# Shaping a minibinder against a DUF7718 protein

The target was the DUF7718 domain-containing protein from a Chloroflexota bacterium.

Target sequence: MTETTYIIDLTPGGENRYRHHHVLEKNKLVEFRLQYEAYLDGKWHAVARYDSFHGFAHRDVMHPDGTETKTVFQNWDYHQVLTFGERDLKQNWVTYRRAYERELNQWKQRRKDKR

Starting binder: NKNFKSPEELRDYLAQFLAFLMAVQSEFGDPDNISEEDLAVLYERWEEFEELSSEEDVDAFMKEVLAEEQYKDMKKFFKKLTKRLKEWKKKQ

Predicted complex (target, then binder):
Amino acid sequence: MTETTYIIDLTPGGENRYRHHHVLEKNKLVEFRLQYEAYLDGKWHAVARYDSFHGFAHRDVMHPDGTETKTVFQNWDYHQVLTFGERDLKQNWVTYRRAYERELNQWKQRRKDKR
Amino acid sequence: NKNFKSPEELRDYLAQFLAFLMAVQSEFGDPDNISEEDLAVLYERWEEFEELSSEEDVDAFMKEVLAEEQYKDMKKFFKKLTKRLKEWKKKQ
């Protein structure tokens, strides 16, 4: 069993990071979790994730209201989804950040408008 | 046969483009919600897609890698996004 964990700063300011975790057993990928995280409002937010939780590979997009949107793959094994997800998060994190940040601002505005 | 030396290079491009579509869908949902400013940015990437690949190649790839319900949803999104981008460009 071999476990690999690391974090990469995606920008020099350290406000965007890619978190990587995977487990190999006899050269077979048995578990992985890849996550883009954004530093917003003084804390880290999980924004988008690819993982093998529940025994199948999927993408989760997190929302400030605590919900998640899930996309399920077929005909790809864990290694193929991991490769896809690592590239997606490294190349498209700006898109994921903008979406989350927009929703967060709307969420905060709705809270301010309550009496 | 367009700009790729091997089937593997084409598949790599299609994976990148699918990832782009998935990220855009997560941000906007319905293409009708996309602002003029955002359409201009997306059009540059879509132009590259039209030069390097085809809707047929993308559709086949999506069908291969996405579960059926996600494939149908992404296919609808992709067709609508394409229509919105073409209509936007005509008005420029």

Every structure and binding outcome here was computed by a model, and none was measured.

## The first helix and its neighbours

We began with Q16E+A23I. Binder Gln16 lay against target Arg87, and Ala23 nestled among target Asn92, Thr95 and Tyr96. This variant was predicted to bind much more weakly than the starting design, our template, and had no reliable pose. Isoleucine may have crowded a snug site, though the new charge could also have mattered.

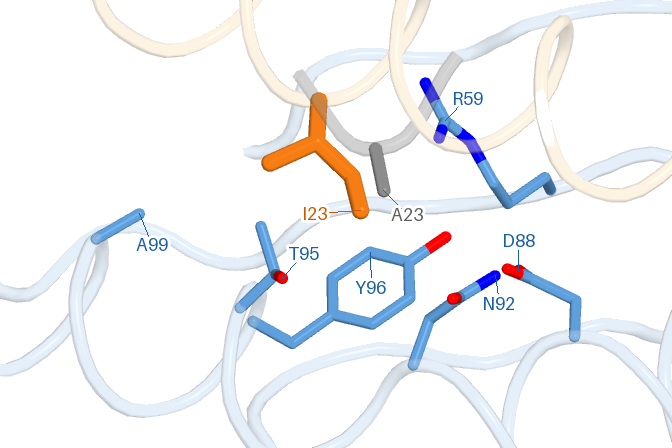
A23I near target Asn92, Thr95 and Tyr96, with the old side chain gray, the new one orange and target residues blue. Here and below, any dashes link polar atoms that lie close in one sampled model; the text follows the consensus of the predictions, so the two can differ.

Next came E27D+V65F. Glu27 formed salt bridges with target Arg98 and Arg102, while Val65 touched target Trp76 and hydrogen-bonded to Gln74, backbone to backbone. Predicted binding was much worse. The shorter Asp27 kept only the Arg102 bridge, with binder Asp38 picking up Arg98, and Phe65 added target Asn75. Lost reach or added bulk could have been responsible.

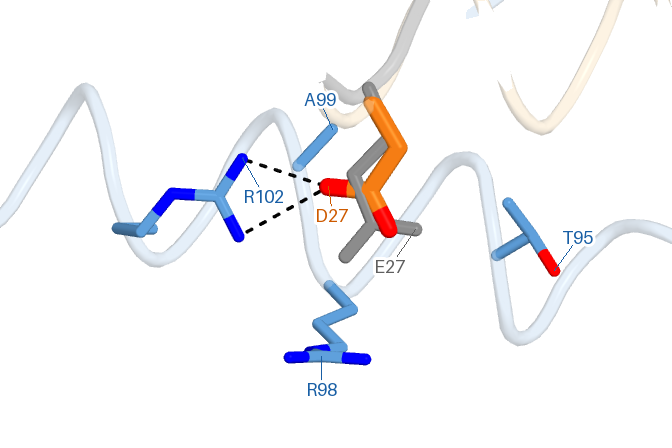
E27D beside target Arg98 and Arg102.

In F20I+M22F, Phe20 had only grazed target Asn92, whereas Met22 reached among target Arg59, Thr71, Phe73 and Phe84. The model found binding far less likely and could not place the binder with confidence. Perhaps a rigid ring could not follow methionine's flexible path.

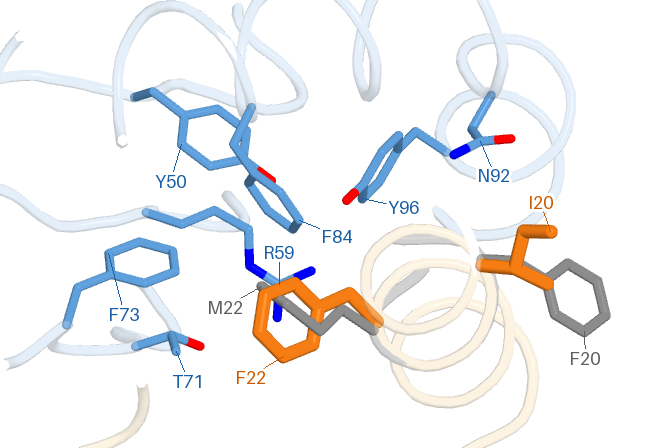
F20I+M22F with target Arg59, Phe73, Phe84 and Asn92.

R11D+E27K reversed two charges: Arg11, at the fringe of target Trp76, and Glu27, facing the two target arginines. The pair was predicted to be harmful. Asp11 made no lasting contact, and Lys27 still touched target Thr95 and Ala99 but lost both salt bridges, suggesting that this patch preferred an acid.

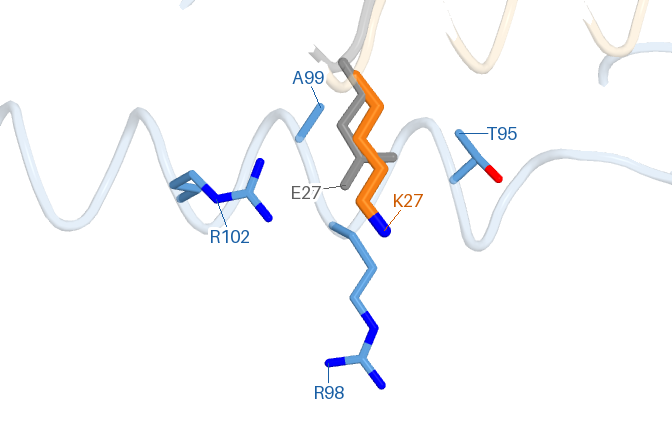
E27K with target Thr95, Arg98, Ala99 and Arg102.

P7A+Y13I changed two first-helix residues, neither in steady contact with the target. This variant was predicted to bind much more tightly and became the template. The new residues made no steady contact either, so the interface did not explain the gain. An effect on the binder's own fold was one possibility.

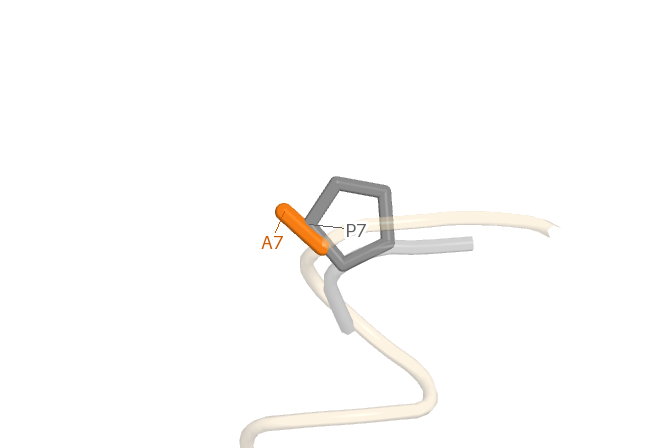
P7A, with no target residue near enough to draw.

## The loop region and the helices around it

With Ala7 and Ile13 carried forward, we came to F61E+Q70I. Phe61 rested on target Trp76, and Gln70 on target Thr71. Binding was predicted to be far weaker, and no trustworthy pose emerged. Trading an aromatic partner for a charge beside tryptophan was a plausible cost, though it was not tested alone.

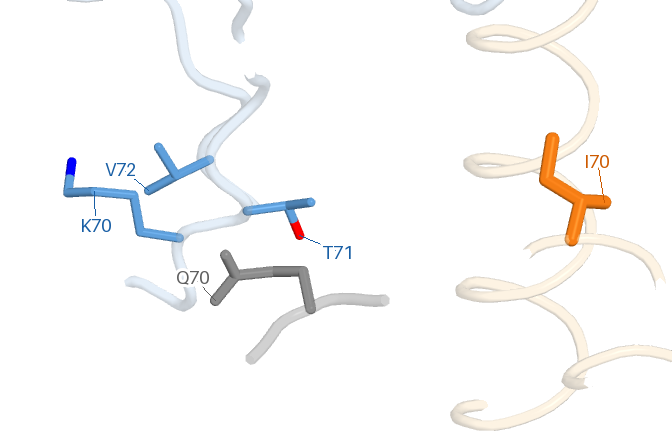
Q70I, overlaid on the template's pose, near target Lys70, Thr71 and Val72.

E27Q+L66K altered the glutamate bridging target Arg98 and Arg102, along with Leu66, which leaned on target Phe73. By the model, this variant was much less likely to bind. Its placement was uncertain, but glutamine lacked the charge for salt bridges, and lysine probably suited the aromatic surface poorly.

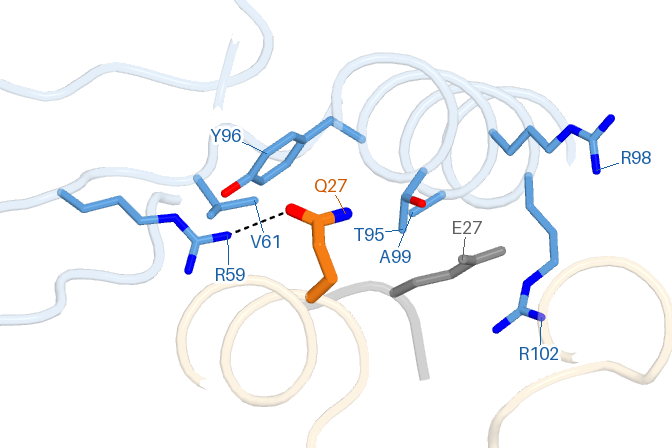
E27Q near target Thr95, Arg98 and Arg102.

E27Y+L66N replaced the same partners of the target's arginines and Phe73. It was predicted to bind far worse, again without a dependable pose. Both variants removed an acid and a hydrophobic side chain together, so we could not tell which loss mattered more.

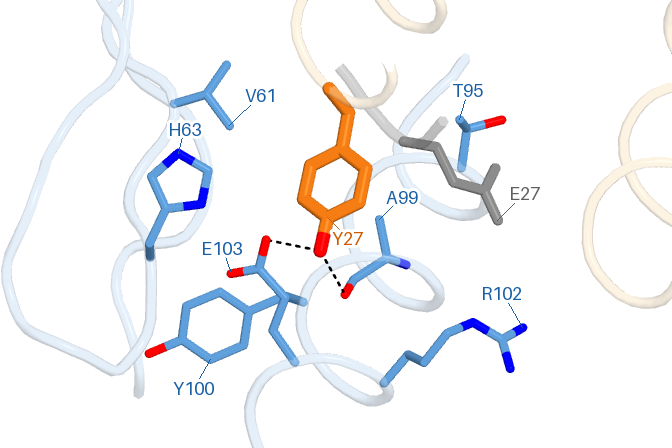
E27Y near target Ala99, Arg102 and Glu103.

In L18F+V24S, Leu18 had contacted target Phe84, and Val24 had just brushed target Thr95. The mutations were predicted to be very harmful. Phe18 gained target Phe73, but binder Leu66 lost it, and binder Ala15 lost Phe84. Despite new hydrogen bonds from binder Gln70, the larger ring may have displaced useful neighbours.

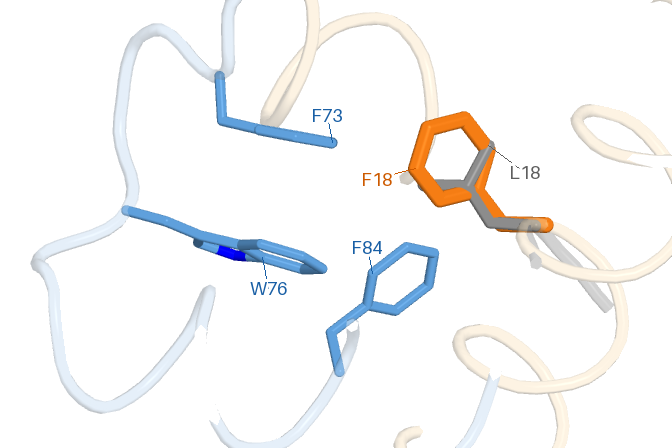
L18F among target Phe73, Trp76 and Phe84.

V65Y+A67T changed two residues whose backbones paired with the target's, Val65 at Gln74 and Ala67 at Val72. The prediction was for much weaker binding. Tyr65 kept its bond and added target Asn75, but Thr67 lost its bond, as did binder Lys63 with Gln74. Larger side chains plausibly disturbed this close backbone pairing.

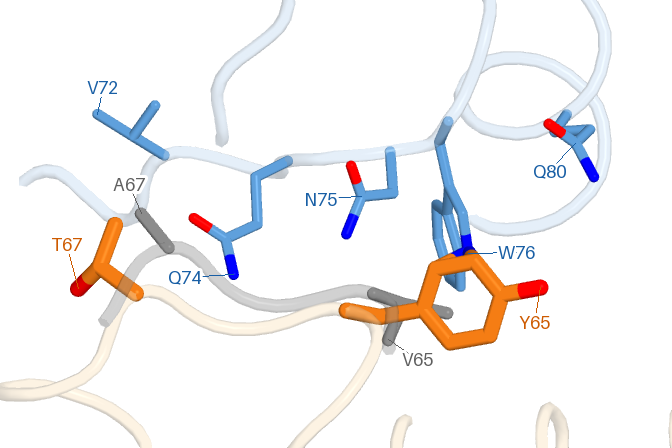
V65Y+A67T along target Val72, Gln74, Asn75 and Trp76.

F20W+E68R involved residues that only skimmed the target, Phe20 at Asn92 and Glu68 at Gln74. The model judged this variant far less likely to bind and found no convincing pose. Such light original contacts offered little explanation.

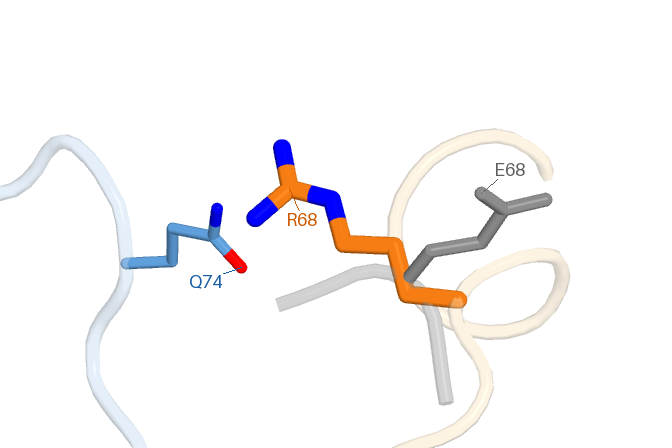
E68R beside target Gln74.

## Facing the target's helices and strands

In Q16L+S26R, Gln16 had met target Arg87, and Ser26 had sat against target Val61 and Tyr96. The variant was predicted to bind worse. Those contacts survived, and Arg26 even added target Ala99 and a salt bridge to Glu103. Perhaps accommodating arginine, or losing glutamine's polarity, outweighed the bridge.

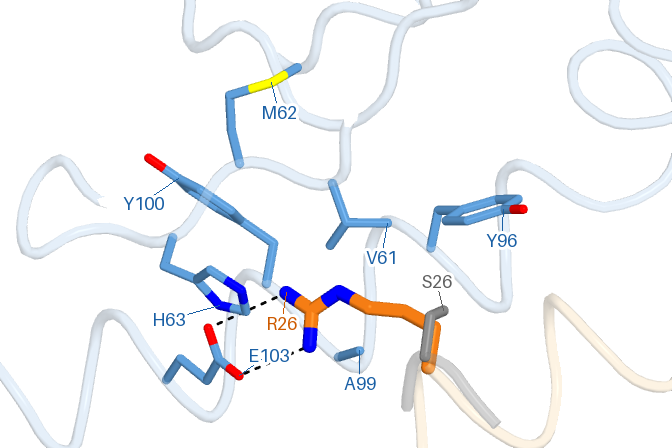
S26R with target Val61, Tyr96, Ala99 and Glu103.

D38F+E64G replaced Asp38, by then bridged to target Arg98, and Glu64, whose backbone bonded to target Asn75. Modelled binding was weaker. Phe38 touched Arg98 without the charge pairing, and Gly64 kept the backbone bond. The lost bridge or a glycine-loosened helix could have accounted for it.

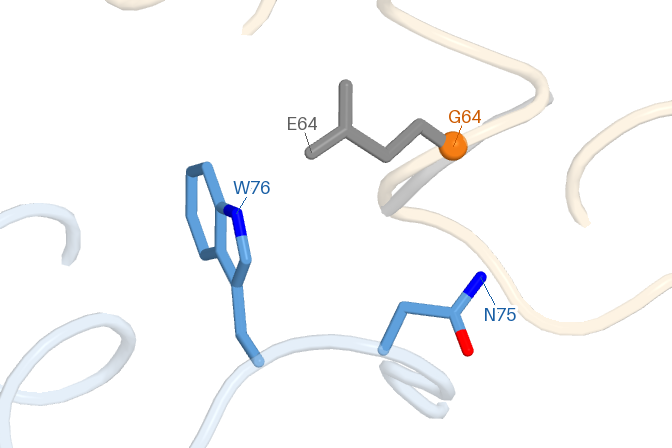
E64G near target Asn75 and Trp76.

S26A+Q70N trimmed Ser26, against target Val61 and Tyr96, and Gln70, against target Thr71. The pair was predicted to be helpful, and both mutations joined the template. The contacts held, and Asn70 added a hydrogen bond to the backbone of target Val72. That bond may have helped, as may alanine's nonpolar, helix-favoring character.

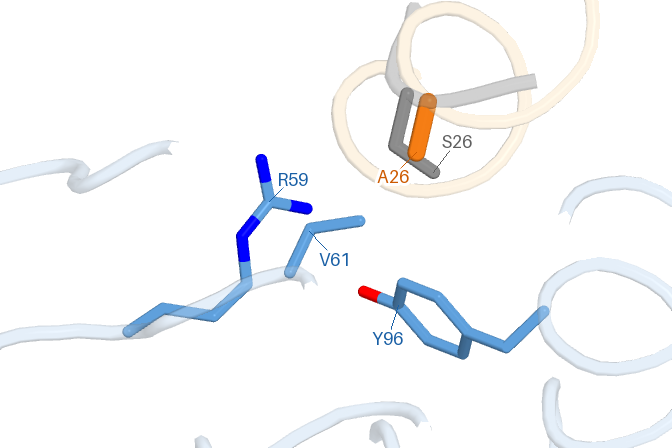
S26A with target Arg59, Val61 and Tyr96.

On this template, V65W+E68N changed Val65, next to target Trp76, and Glu68, at the edge of target Gln74. Predicted binding became much worse. The contacts were essentially unchanged and gave no reason, although every variant with an aromatic residue at binder position 65 had fared badly.

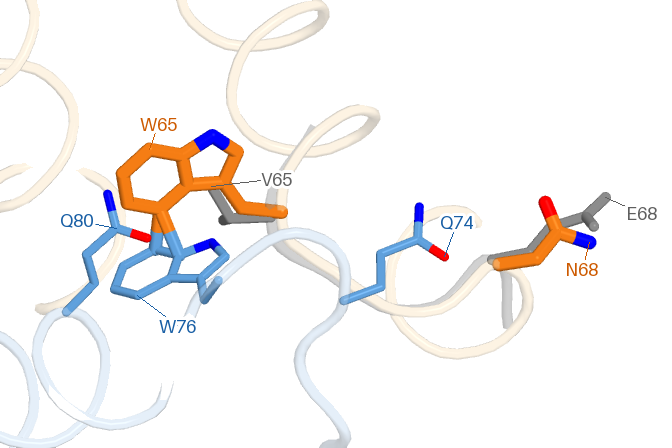
V65W+E68N near target Gln74, Trp76 and Gln80.

V65L+N70S exchanged that same neighbour of target Trp76 and the asparagine bonded to target Val72. This variant was predicted to bind much more weakly. Both replacements kept their partners, leaving the drop unexplained, though valine's compact shape may have mattered.

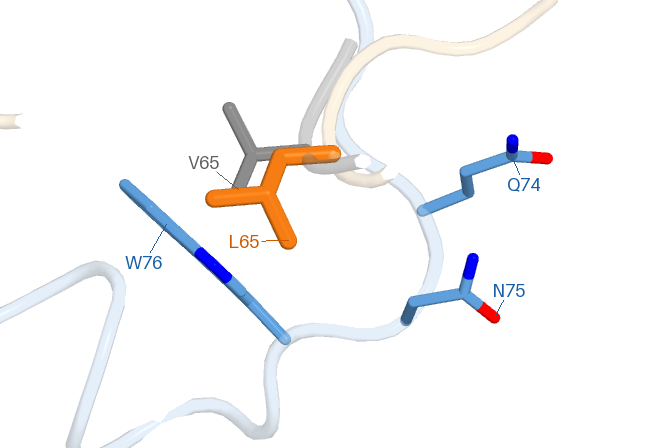
V65L beside target Gln74, Asn75 and Trp76.

In A26V+E64Q, Ala26 had faced target Val61 and Tyr96, and Glu64 had offered its backbone to target Asn75. The pair was predicted to be harmless but no better, so the template stayed. Those contacts persisted, and binder Glu27 gained a backbone bond to target Arg102. Position 26 apparently had room for valine.

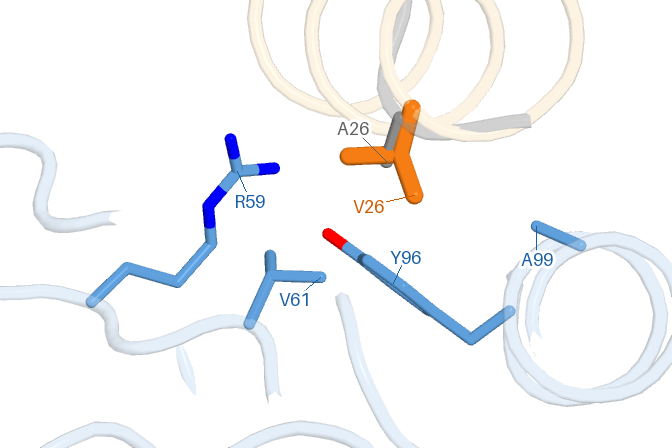
A26V with target Val61, Tyr96 and Ala99.

## Around the target's aromatic patch

A15W+L18F enlarged two residues lying against target Phe84. Binding became far less likely, by the model. Trp15 spread across target Trp76, Thr83, Phe84 and Arg87, and Phe18 reached target Phe73, while binder Lys63 lost its bond to target Gln74. The added bulk may have prevented close seating.

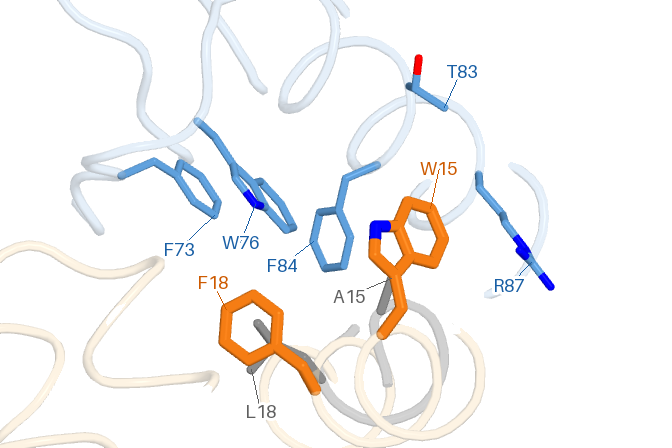
A15W+L18F among target Phe73, Trp76, Phe84 and Arg87.

D12T+L66Y replaced Asp12, salt-bridged to target Arg87, and Leu66, which touched target Phe73 and bonded through its backbone to Gln74. The combination was predicted to be very harmful. Thr12 scarcely reached Arg87. Tyr66 shifted its bond to target Asn75 and gained target Thr71, which binder Met22 lost. Either the missing bridge or the rearranged loop contacts could have been costly.

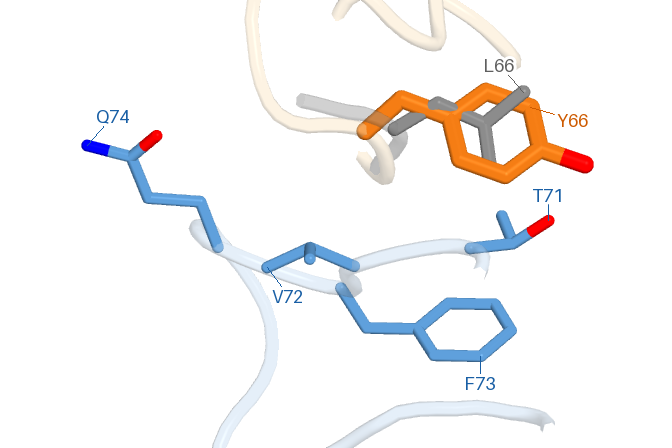
L66Y along target Thr71, Val72, Phe73 and Gln74.

## The whole interface

The best design carried P7A+Y13I+S26A+Q70N and was predicted to bind much more tightly than the start, with a confidently modelled interface.

Final binder: NKNFKSAEELRDILAQFLAFLMAVQAEFGDPDNISEEDLAVLYERWEEFEELSSEEDVDAFMKEVLAEENYKDMKKFFKKLTKRLKEWKKKQ

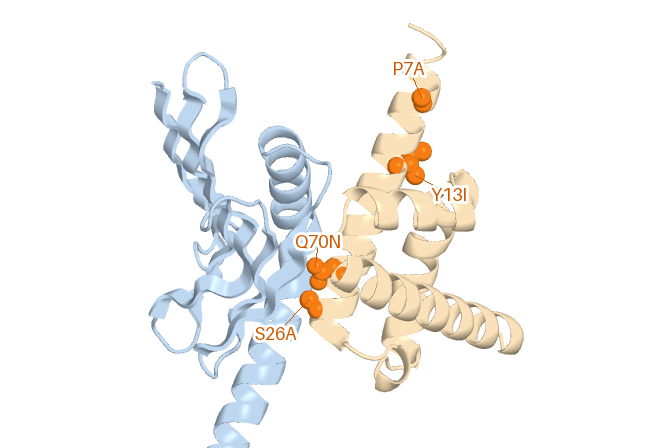
The final complex, with the target pale blue, the binder pale orange and side chains that differ from the start as orange spheres.

So what did this target want? Mutations always came in pairs, so each preference was an inference. On the binder's first helix, the predictions favored small residues at 15 and 23, alanine or valine at 26, and Leu18 and flexible Met22 against target Phe84. They also favored acids opposite the target's arginines: Asp12 for Arg87, and Glu27 for Arg98 and Arg102. Away from the interface, Ala7 and Ile13 were favored together.

Around the binder's loop, the predictions favored Phe61 and Val65 on target Trp76, Leu66 on target Phe73, and Ala67 and Asn70 bonding to the backbone of target Val72. They argued against removing the salt-bridging acids, putting polar residues on the aromatic patch, or enlarging binder positions 15, 18, 22, 23 and 65, even where extra bulk brought new contacts.